# Substitutions in a minibinder against a Lactobacillus GGDEF domain-containing protein

The target was a GGDEF domain-containing protein from Lactobacillus.

Target sequence: MEKSEFLSENDLLTGIRNRNYYQHEINNLLQAAQESVTYVFCDVNGLHETNNKFGHEAGDRMLIALASELAKSFGQDMSFRFGGDEFLAIALDERLDKVQAKSDQILSNLKKQCYHVSIGIKQAKADHLNVSDLLYQADKAMRKSKEEFYKKAESDRQAR

Starting binder sequence: MSELEEMRAELRAMRQRLKEMRKELHEQDSIVKAGGGQNPEDVAELEALFDEYFAALREYIEKMREFDERRAAQ

Here is the predicted structure of the unmutated complex.
């Protein structure tokens, strides 16, 4: 049963929590928040291109690296892989500027490895929290950042 | 075959094995759940598959590290 619980709650490649754990535990996890909840929604830029060009092993390295950075900064129990290239981290009762600084450090560390990640951050007050809206807004912010990354990447290829 | 090409081929094989092991884990988990966790042989098999999986995953991660170091040295 212990191993069965691990399978149901954790991503086997990266070792952080999975989407199923988020869905079942998120309301319990957020009950500890007294002032604020911050969602940090992440997407690995260029995973499919990396897989096609350098093999799925290179893609796995990108995923493992991002998961490790999130777990170090936000904790293993507050870091989630939702699917292929989408991740979430949650911070309770932290100042927004501190969460932004953690996220900037994560981007810097991954860039040193030539990995690029798009991040969207949204904070909400703990009272009257709307979890679905918080996720939606963080995802929307992440997608805007991702669009800017791909516009720059396309421009760089054309300039060559 | 160059050393980097051999290492990349090893990584591909390790990745494929991990995929098969994840499938085996989920299949065995289904057997354990169908028995309500009451068959000790089924539970022991799941635990053994788990130990094998994490050993293989650690080897895969270490091989990735070795590949990166070897590539950077060239």
């Amino acid at each position: 049963m212990e191993k069965s619980e691990f399978l149901s709650e954790n991503d086997l490649l990266t070792g952080i929590r999975n989407r199923n754990y988020y869905q079942h535990e998120i309301n319990n996890l957020l009950q500890a928040a007294q002032e604020s909840v911050t969602y940090v929604f992440c997407d690995v830029n260029g995973l499919h291109e990396t897989n096609n060009k350098f093999g799925h092993e290179a893609g796995d390295r990108m995923l493992i690296a991002l998961a490790s950075e999130l777990a170090k900064s936000f904790g293993q129990d507050m870091s989630f892989r939702f699917g292929g290239d989408e991740f979430l981290a949650i911070a309770l009762d932290e100042r927004l500027d501190k969460v932004q600084a953690k996220s900037d450090q994560i981007l810097s560390n991954l860039k040193k490895q030539c990995y690029h990640v798009s991040i969207g951050i949204k904070q909400a007050k703990a009272d009257h929290l709307n979890v679905s809206d918080l996720l939606y807004q963080a995802d929307k912010a992440m997608r805007k950042s991702k669009e800017e990354f791909y516009k720059k990447a396309e421009s760089d290829r054309q300039a060559r | 075959m160059s050393e980097l090409e051999e290492m990349r081929a090893e990584l591909r094989a390790m990745r494929q094995r991990l995929k098969e092991m994840r499938k085996e884990l989920h299949e065995q988990d289904s057997i354990v759940k169908a028995g309500g966790g009451q068959n000790p042989e089924d539970v022991a098999e799941l635990e053994a598959l788990f130990d094998e999986y994490f050993a293989a995953l650690r080897e895969y991660i270490e091989k990735m590290r070795e590949f990166d170091e070897r590539r950077a040295a060239q």

Every structure described here, and every gain, loss or lack of change, was a computational estimate rather than a measurement.

## Contacts along the two binder helices

The mutant Arg15Leu/Glu47Gln/Asp68Glu was a far poorer predicted binder than the starting design, which remained the parent sequence. Binder Arg15 had lain against target His56, Glu57 and Asp60, forming a salt bridge with the last, while Glu47 touched target Lys3 and Asp68 paired with target Arg61. The mutant could not be placed reliably on the target. Leucine's inability to pair with Asp60 was a plausible cause, though not separable from the other substitutions.

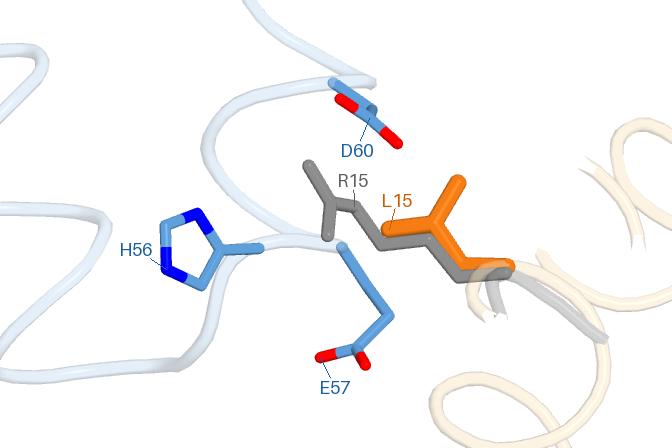
Arg15Leu, overlaid on the parent pose near target His56, Glu57 and Asp60, with the old side chain gray, the new one orange and target residues blue. Throughout, dashed lines are the polar contacts of just the one model drawn; only those that persist from model to model count as bonds in the text.

Arg12Ser/Tyr53Arg also gave a much poorer predicted binder, with no dependable pose. Binder Arg12 had rested on target Glu57, and Tyr53 had covered target Leu12 while hydrogen bonding to its backbone. A flexible, charged arginine probably suited that hydrophobic surface less than a ring did.

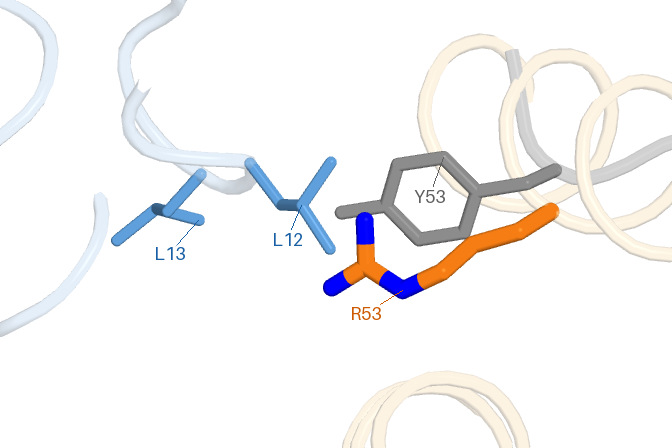
Tyr53Arg beside target Leu12 and Leu13.

With Val32Gly/Gly37Leu, the design became a poorer predicted binder. Neither residue at binder position 32 made persistent target contact, and the loop substitution removed only a glancing approach to target Met1. The contacts explained little, although glycine may have destabilized the first helix.

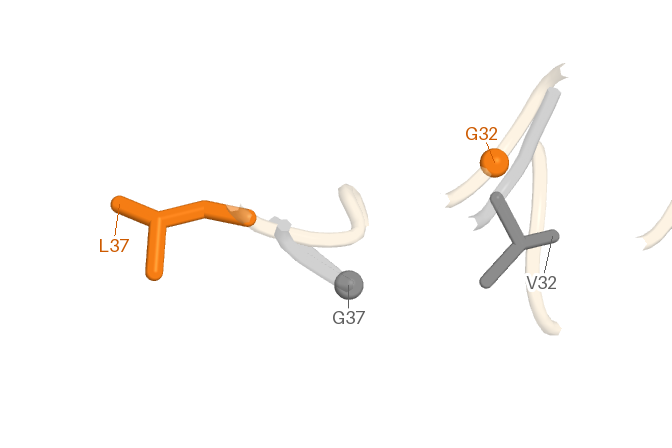
Val32Gly and Gly37Leu, with the old binder superimposed on the new pose.

## The surface from target Lys3 to Leu12

Leu46Lys/Asp68His was a far poorer predicted binder, and its position on the target was uncertain. Binder Leu46 had packed against target Lys3 and Ser4, so lysine may have brought like charges together. Histidine simultaneously removed the negative charge that had paired with target Arg61.

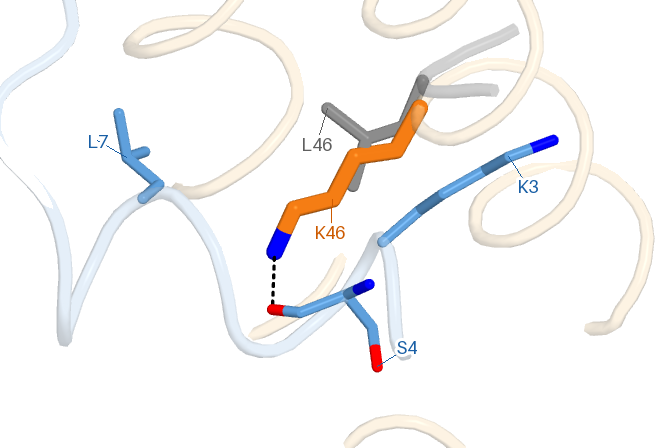
Leu46Lys with target Lys3, Ser4 and Leu7.

Glu47Asp/Phe50Leu yielded a poorer predicted binder. Binder residue 47 still touched target Lys3, and Leu50 kept the ring's contacts with target Lys3 and Leu7 but not Phe6. Elsewhere, binder Asp51 gained a salt bridge to Lys3, whereas Leu46 left that lysine and Asp29 lost its hydrogen bond and packing with target Ser4. These losses may have outweighed the new bridge.

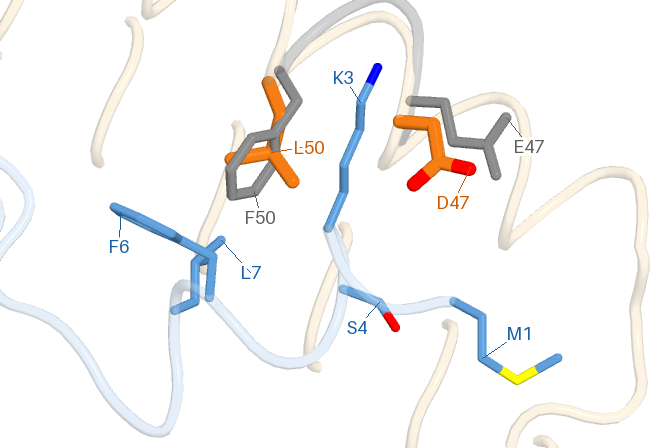
Glu47Asp and Phe50Leu among target Met1, Lys3, Ser4, Phe6 and Leu7.

Arg8Ala/Glu47Ser was a comparable predicted binder to the parent sequence and was not kept. Alanine gave up the hydrogen bond from binder Arg8 to the backbone of target Phe54, while serine preserved contact with target Lys3. Neither original side chain appeared essential.

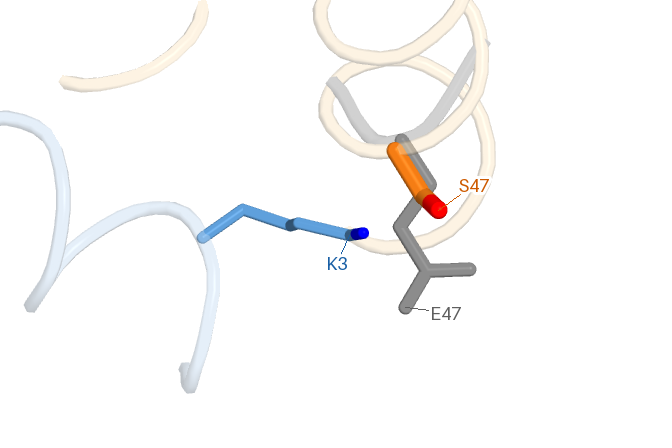
Glu47Ser next to target Lys3.

Arg22Gln/Glu47Asp produced a better predicted binder and became the parent sequence. Glutamine lay against target Leu12 as arginine had. The shorter acid at binder position 47 turned simple contact with target Lys3 into a salt bridge, and binder Asp51 joined it. This pairing may have helped, although Glu47Asp had not sufficed alongside Phe50Leu.

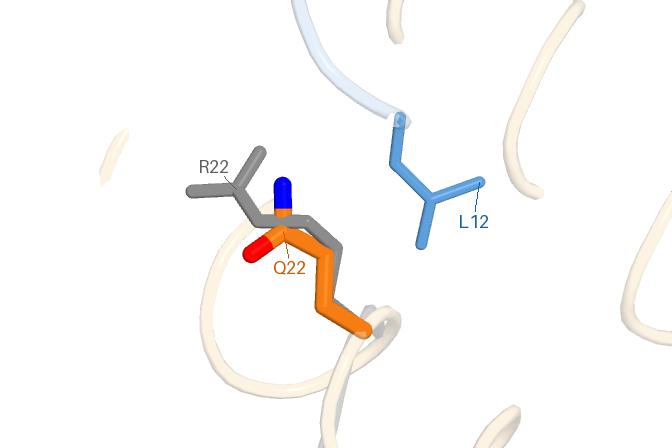
Arg22Gln beside target Leu12.

Phe50His/Arg65Gln left predicted binding essentially unchanged. Binder His50 retained target Lys3 but lost Phe6 and Leu7, and the Asp51 salt bridge disappeared; position 65 had no lasting contact before or after. Neither the full phenylalanine packing nor that bridge seemed indispensable here.

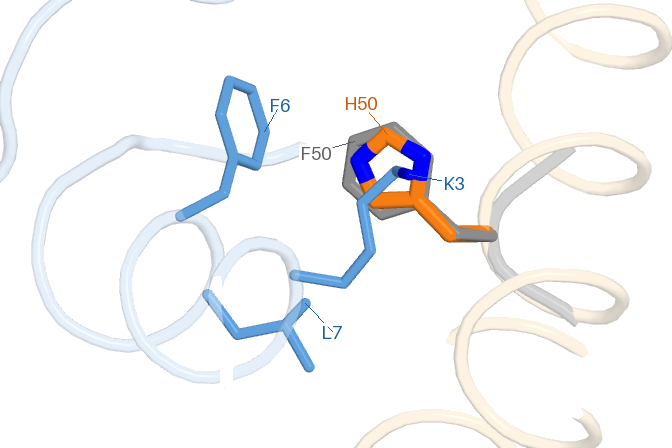
Phe50His with target Lys3, Phe6 and Leu7.

Arg8Ile/Gln22Glu was neither a better nor a poorer predicted binder. Isoleucine lost the bond to the target Phe54 backbone and only grazed Glu57, while glutamate stayed against target Leu12. Binder Lys33 gained a hydrogen bond to target Ser8, perhaps offsetting the one that Tyr53 lost to the Leu12 backbone.

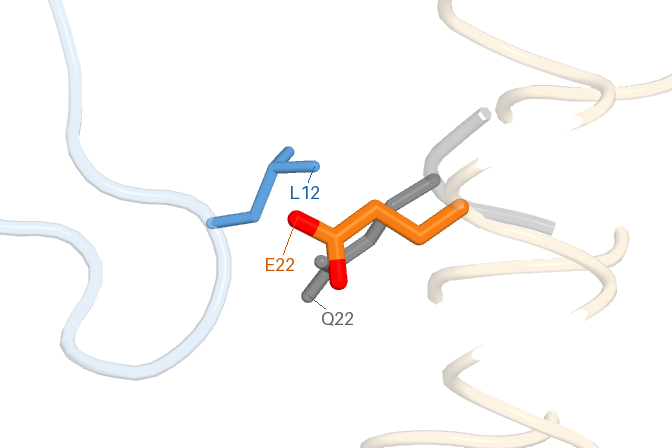
Gln22Glu near target Leu12.

Asp29Glu/Leu46Met/Ile61Leu made a much poorer predicted binder. The longer Glu29 still touched target Leu7 but hydrogen bonded to the Ser8 backbone instead of Ser4. Binder Met46 shifted from target Lys3 toward Leu7, and Leu61 scarcely reached target Ile64. Binder Asp47 also lost its salt bridge, and Arg15 its contact with target Glu57. Each substitution was conservative, suggesting that side-chain length and shape mattered.

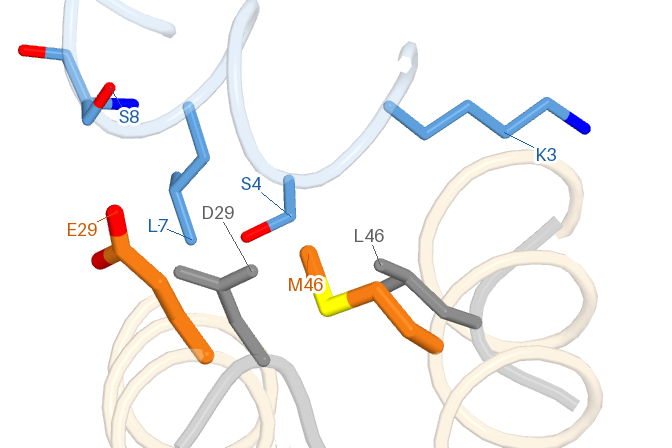
Asp29Glu and Leu46Met with target Lys3, Ser4, Leu7 and Ser8.

Arg12Lys/Leu25Tyr/Asp51Tyr was likewise a far poorer predicted binder. Binder Leu25 had contacted target Leu7; tyrosine added Leu12 and a hydrogen bond to the Lys3 backbone, and binder His26 now touched Leu7 while Phe50 no longer did. Lys12 lost the backbone hydrogen bond that arginine had made with target Glu57, and binder positions 47 and 51 ceased to form salt bridges with Lys3. The added packing apparently failed to compensate.

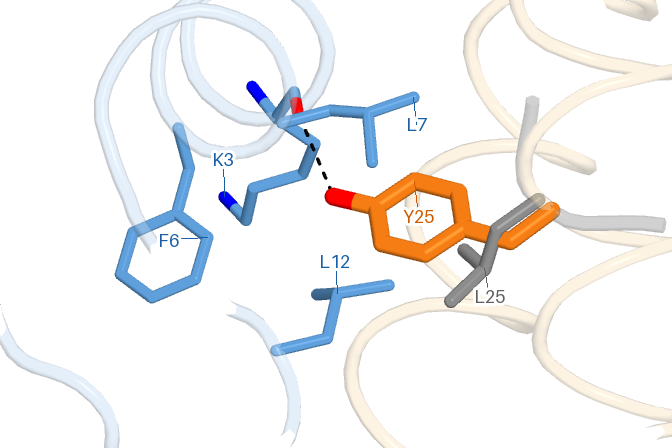
Leu25Tyr among target Lys3, Phe6, Leu7 and Leu12.

## The edges of the interface

Arg8Tyr/Arg12Trp/Lys33Arg resulted in a poorer predicted binder. Tyr8 exchanged the bond to target Phe54 for packing against Gly55 and Glu57, and Arg33 hydrogen bonded to target Ser4, which lysine had only brushed. However, binder Trp12 made no stable contact and Arg15 lost its packing with Glu57, so the bulky rings may have disturbed the fit around that glutamate.

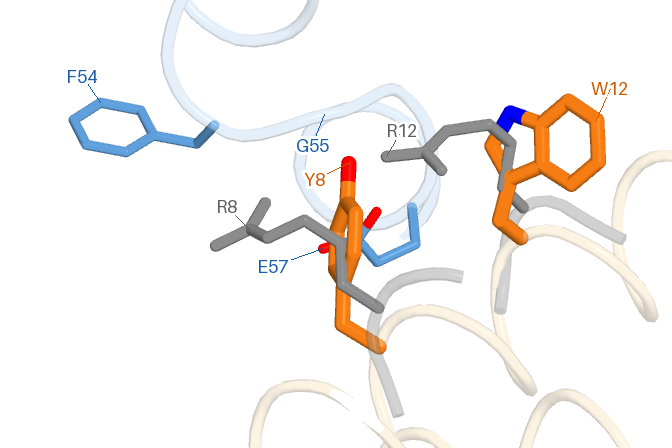
Arg8Tyr and Arg12Trp near target Phe54, Gly55 and Glu57.

The mutant Arg8Lys/Leu11Ile was about as good a predicted binder as the parent sequence. Lysine merely skimmed target Phe54, without arginine's hydrogen bond, and isoleucine maintained leucine's packing against target Glu57. The bond from position 8 again looked expendable.

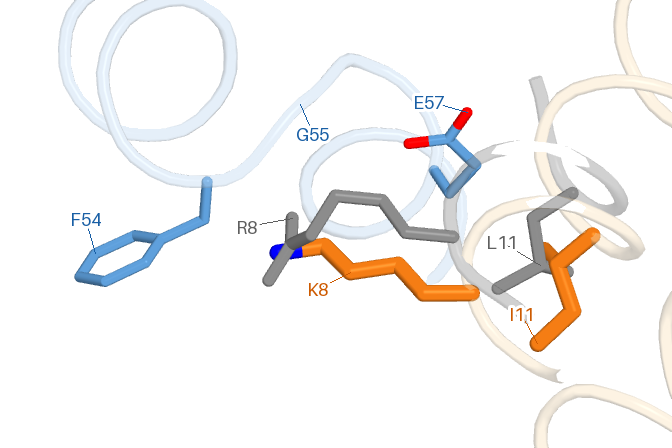
Arg8Lys and Leu11Ile with target Phe54, Gly55 and Glu57.

His26Leu/Arg71Ala was a better predicted binder, and both substitutions were carried forward. Binder position 26 remained marginally in touch with target Leu12, and position 71 had no steady contact in either form. Binder Lys33 gained hydrogen bonds to target Ser4 and Ser8, while Leu46 left target Lys3 and Asp47 went from a salt bridge to simple packing there. The cause was unclear, though Arg71 had been near target Arg61 in the starting design, and removing it may have eased repulsion.

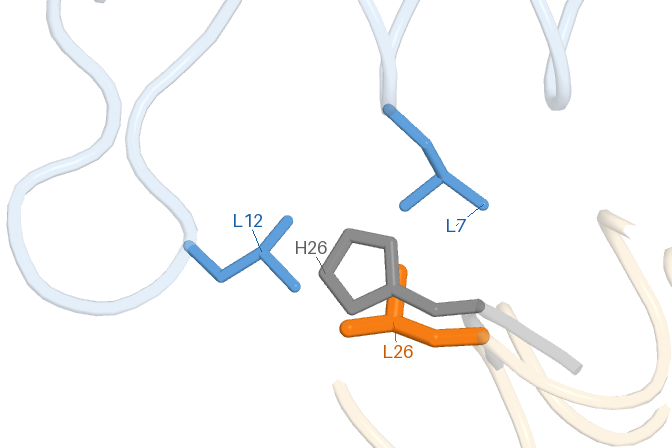
His26Leu beside target Leu7 and Leu12.

## Target Leu12 and the helix bearing Asp60

Asp47Ile/Tyr53Leu gave a far poorer predicted binder that lacked a reliable pose. It removed both the acid beside target Lys3 and the ring and hydroxyl that engaged target Leu12. Since serine had been tolerated at binder position 47, the tyrosine was the likelier loss, suggesting that hydrophobicity alone was insufficient there.

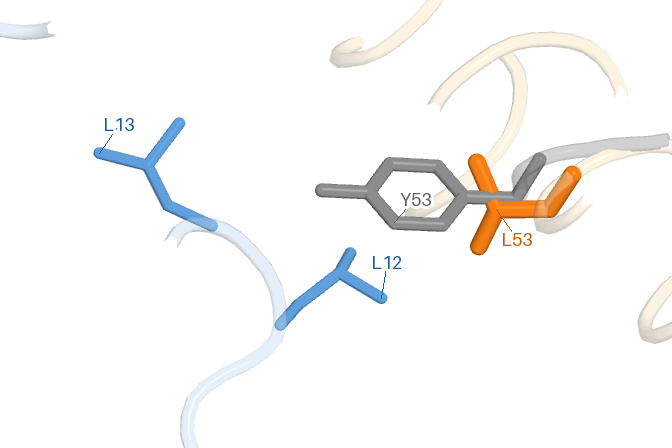
Tyr53Leu near target Leu12 and Leu13.

With Arg15Leu/Leu25Arg, the design was again a much poorer predicted binder, and no trustworthy complex emerged. Leucine could not reproduce the salt bridge from binder Arg15 to target Asp60, and arginine put a charge where Leu25 had met target Leu7. Either mismatch could have been responsible.

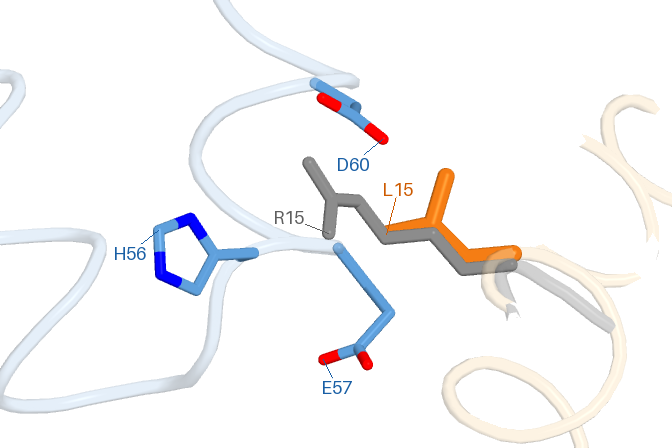
Arg15Leu, superimposed on the parent pose, with target His56, Glu57 and Asp60.

Arg8Gln/Lys19Leu/Met64Phe was a better predicted binder and replaced the parent sequence. Binder Gln8 hydrogen bonded to target Glu57, whereas arginine had by then only grazed target Phe54. Phe64 rested against target Arg61 alone, where methionine had also reached Asp60 and Ile64, and position 19 stayed out of regular contact. The new hydrogen bond or an aromatic ring beside arginine may have contributed, but neither was isolated.

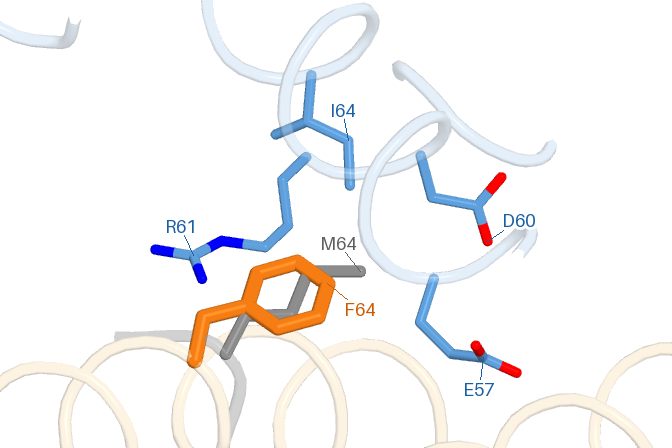
Met64Phe with target Glu57, Asp60, Arg61 and Ile64.

Phe54Leu/Tyr60Arg was a far poorer predicted binder, with no well-defined placement. Binder Phe54 had spanned target Phe6 and Leu12, and Tyr60 had lain over target Glu57 and Asp60, hydrogen bonding to the latter. Although arginine offered a complementary charge, the shape of one or both rings probably mattered more.

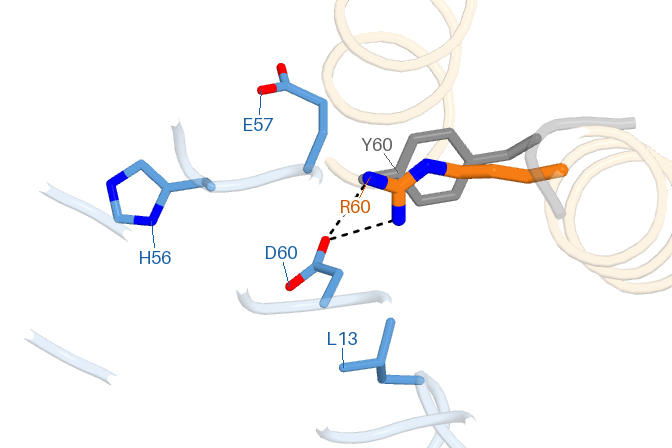
Tyr60Arg among target Leu13, His56, Glu57 and Asp60.

## The interface as a whole

The best design carried Arg8Gln/Lys19Leu/Arg22Gln/His26Leu/Glu47Asp/Met64Phe/Arg71Ala. It was a far better predicted binder than the starting design, with a confidently modelled interface.

Final binder sequence: MSELEEMQAELRAMRQRLLEMQKELLEQDSIVKAGGGQNPEDVAELDALFDEYFAALREYIEKFREFDERAAAQ

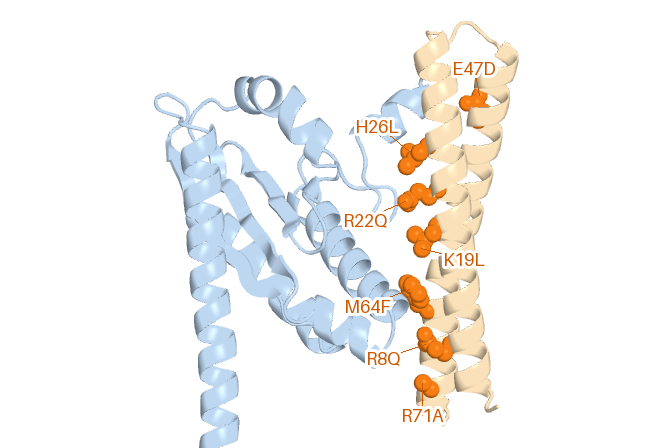
The final complex, with the target pale blue, the binder pale orange and side chains differing from the start as orange spheres.

The predictions favored a binder that covered target Phe6, Leu7, Leu12 and Leu13 with nonpolar and aromatic side chains, here Leu25, Phe50, Tyr53, Phe54 and Leu57. They also favored complementary polar partners: binder Arg15 and Tyr60 for target Asp60, Asp68 for target Arg61, Asp29 and Lys33 for target Ser4, and acids near target Lys3, although no individual bridge to that lysine appeared essential. Binder position 8 tolerated varied side chains.

The changes to avoid, each inferred from combined substitutions, were removing Arg15 or Tyr53, replacing binder Phe54 and Tyr60 together, placing positive charge at positions 25 or 46, and crowding target Glu57 with large rings at positions 8 and 12. Even lengthening Asp29 or Asp68 to glutamate occurred only in far poorer predicted binders.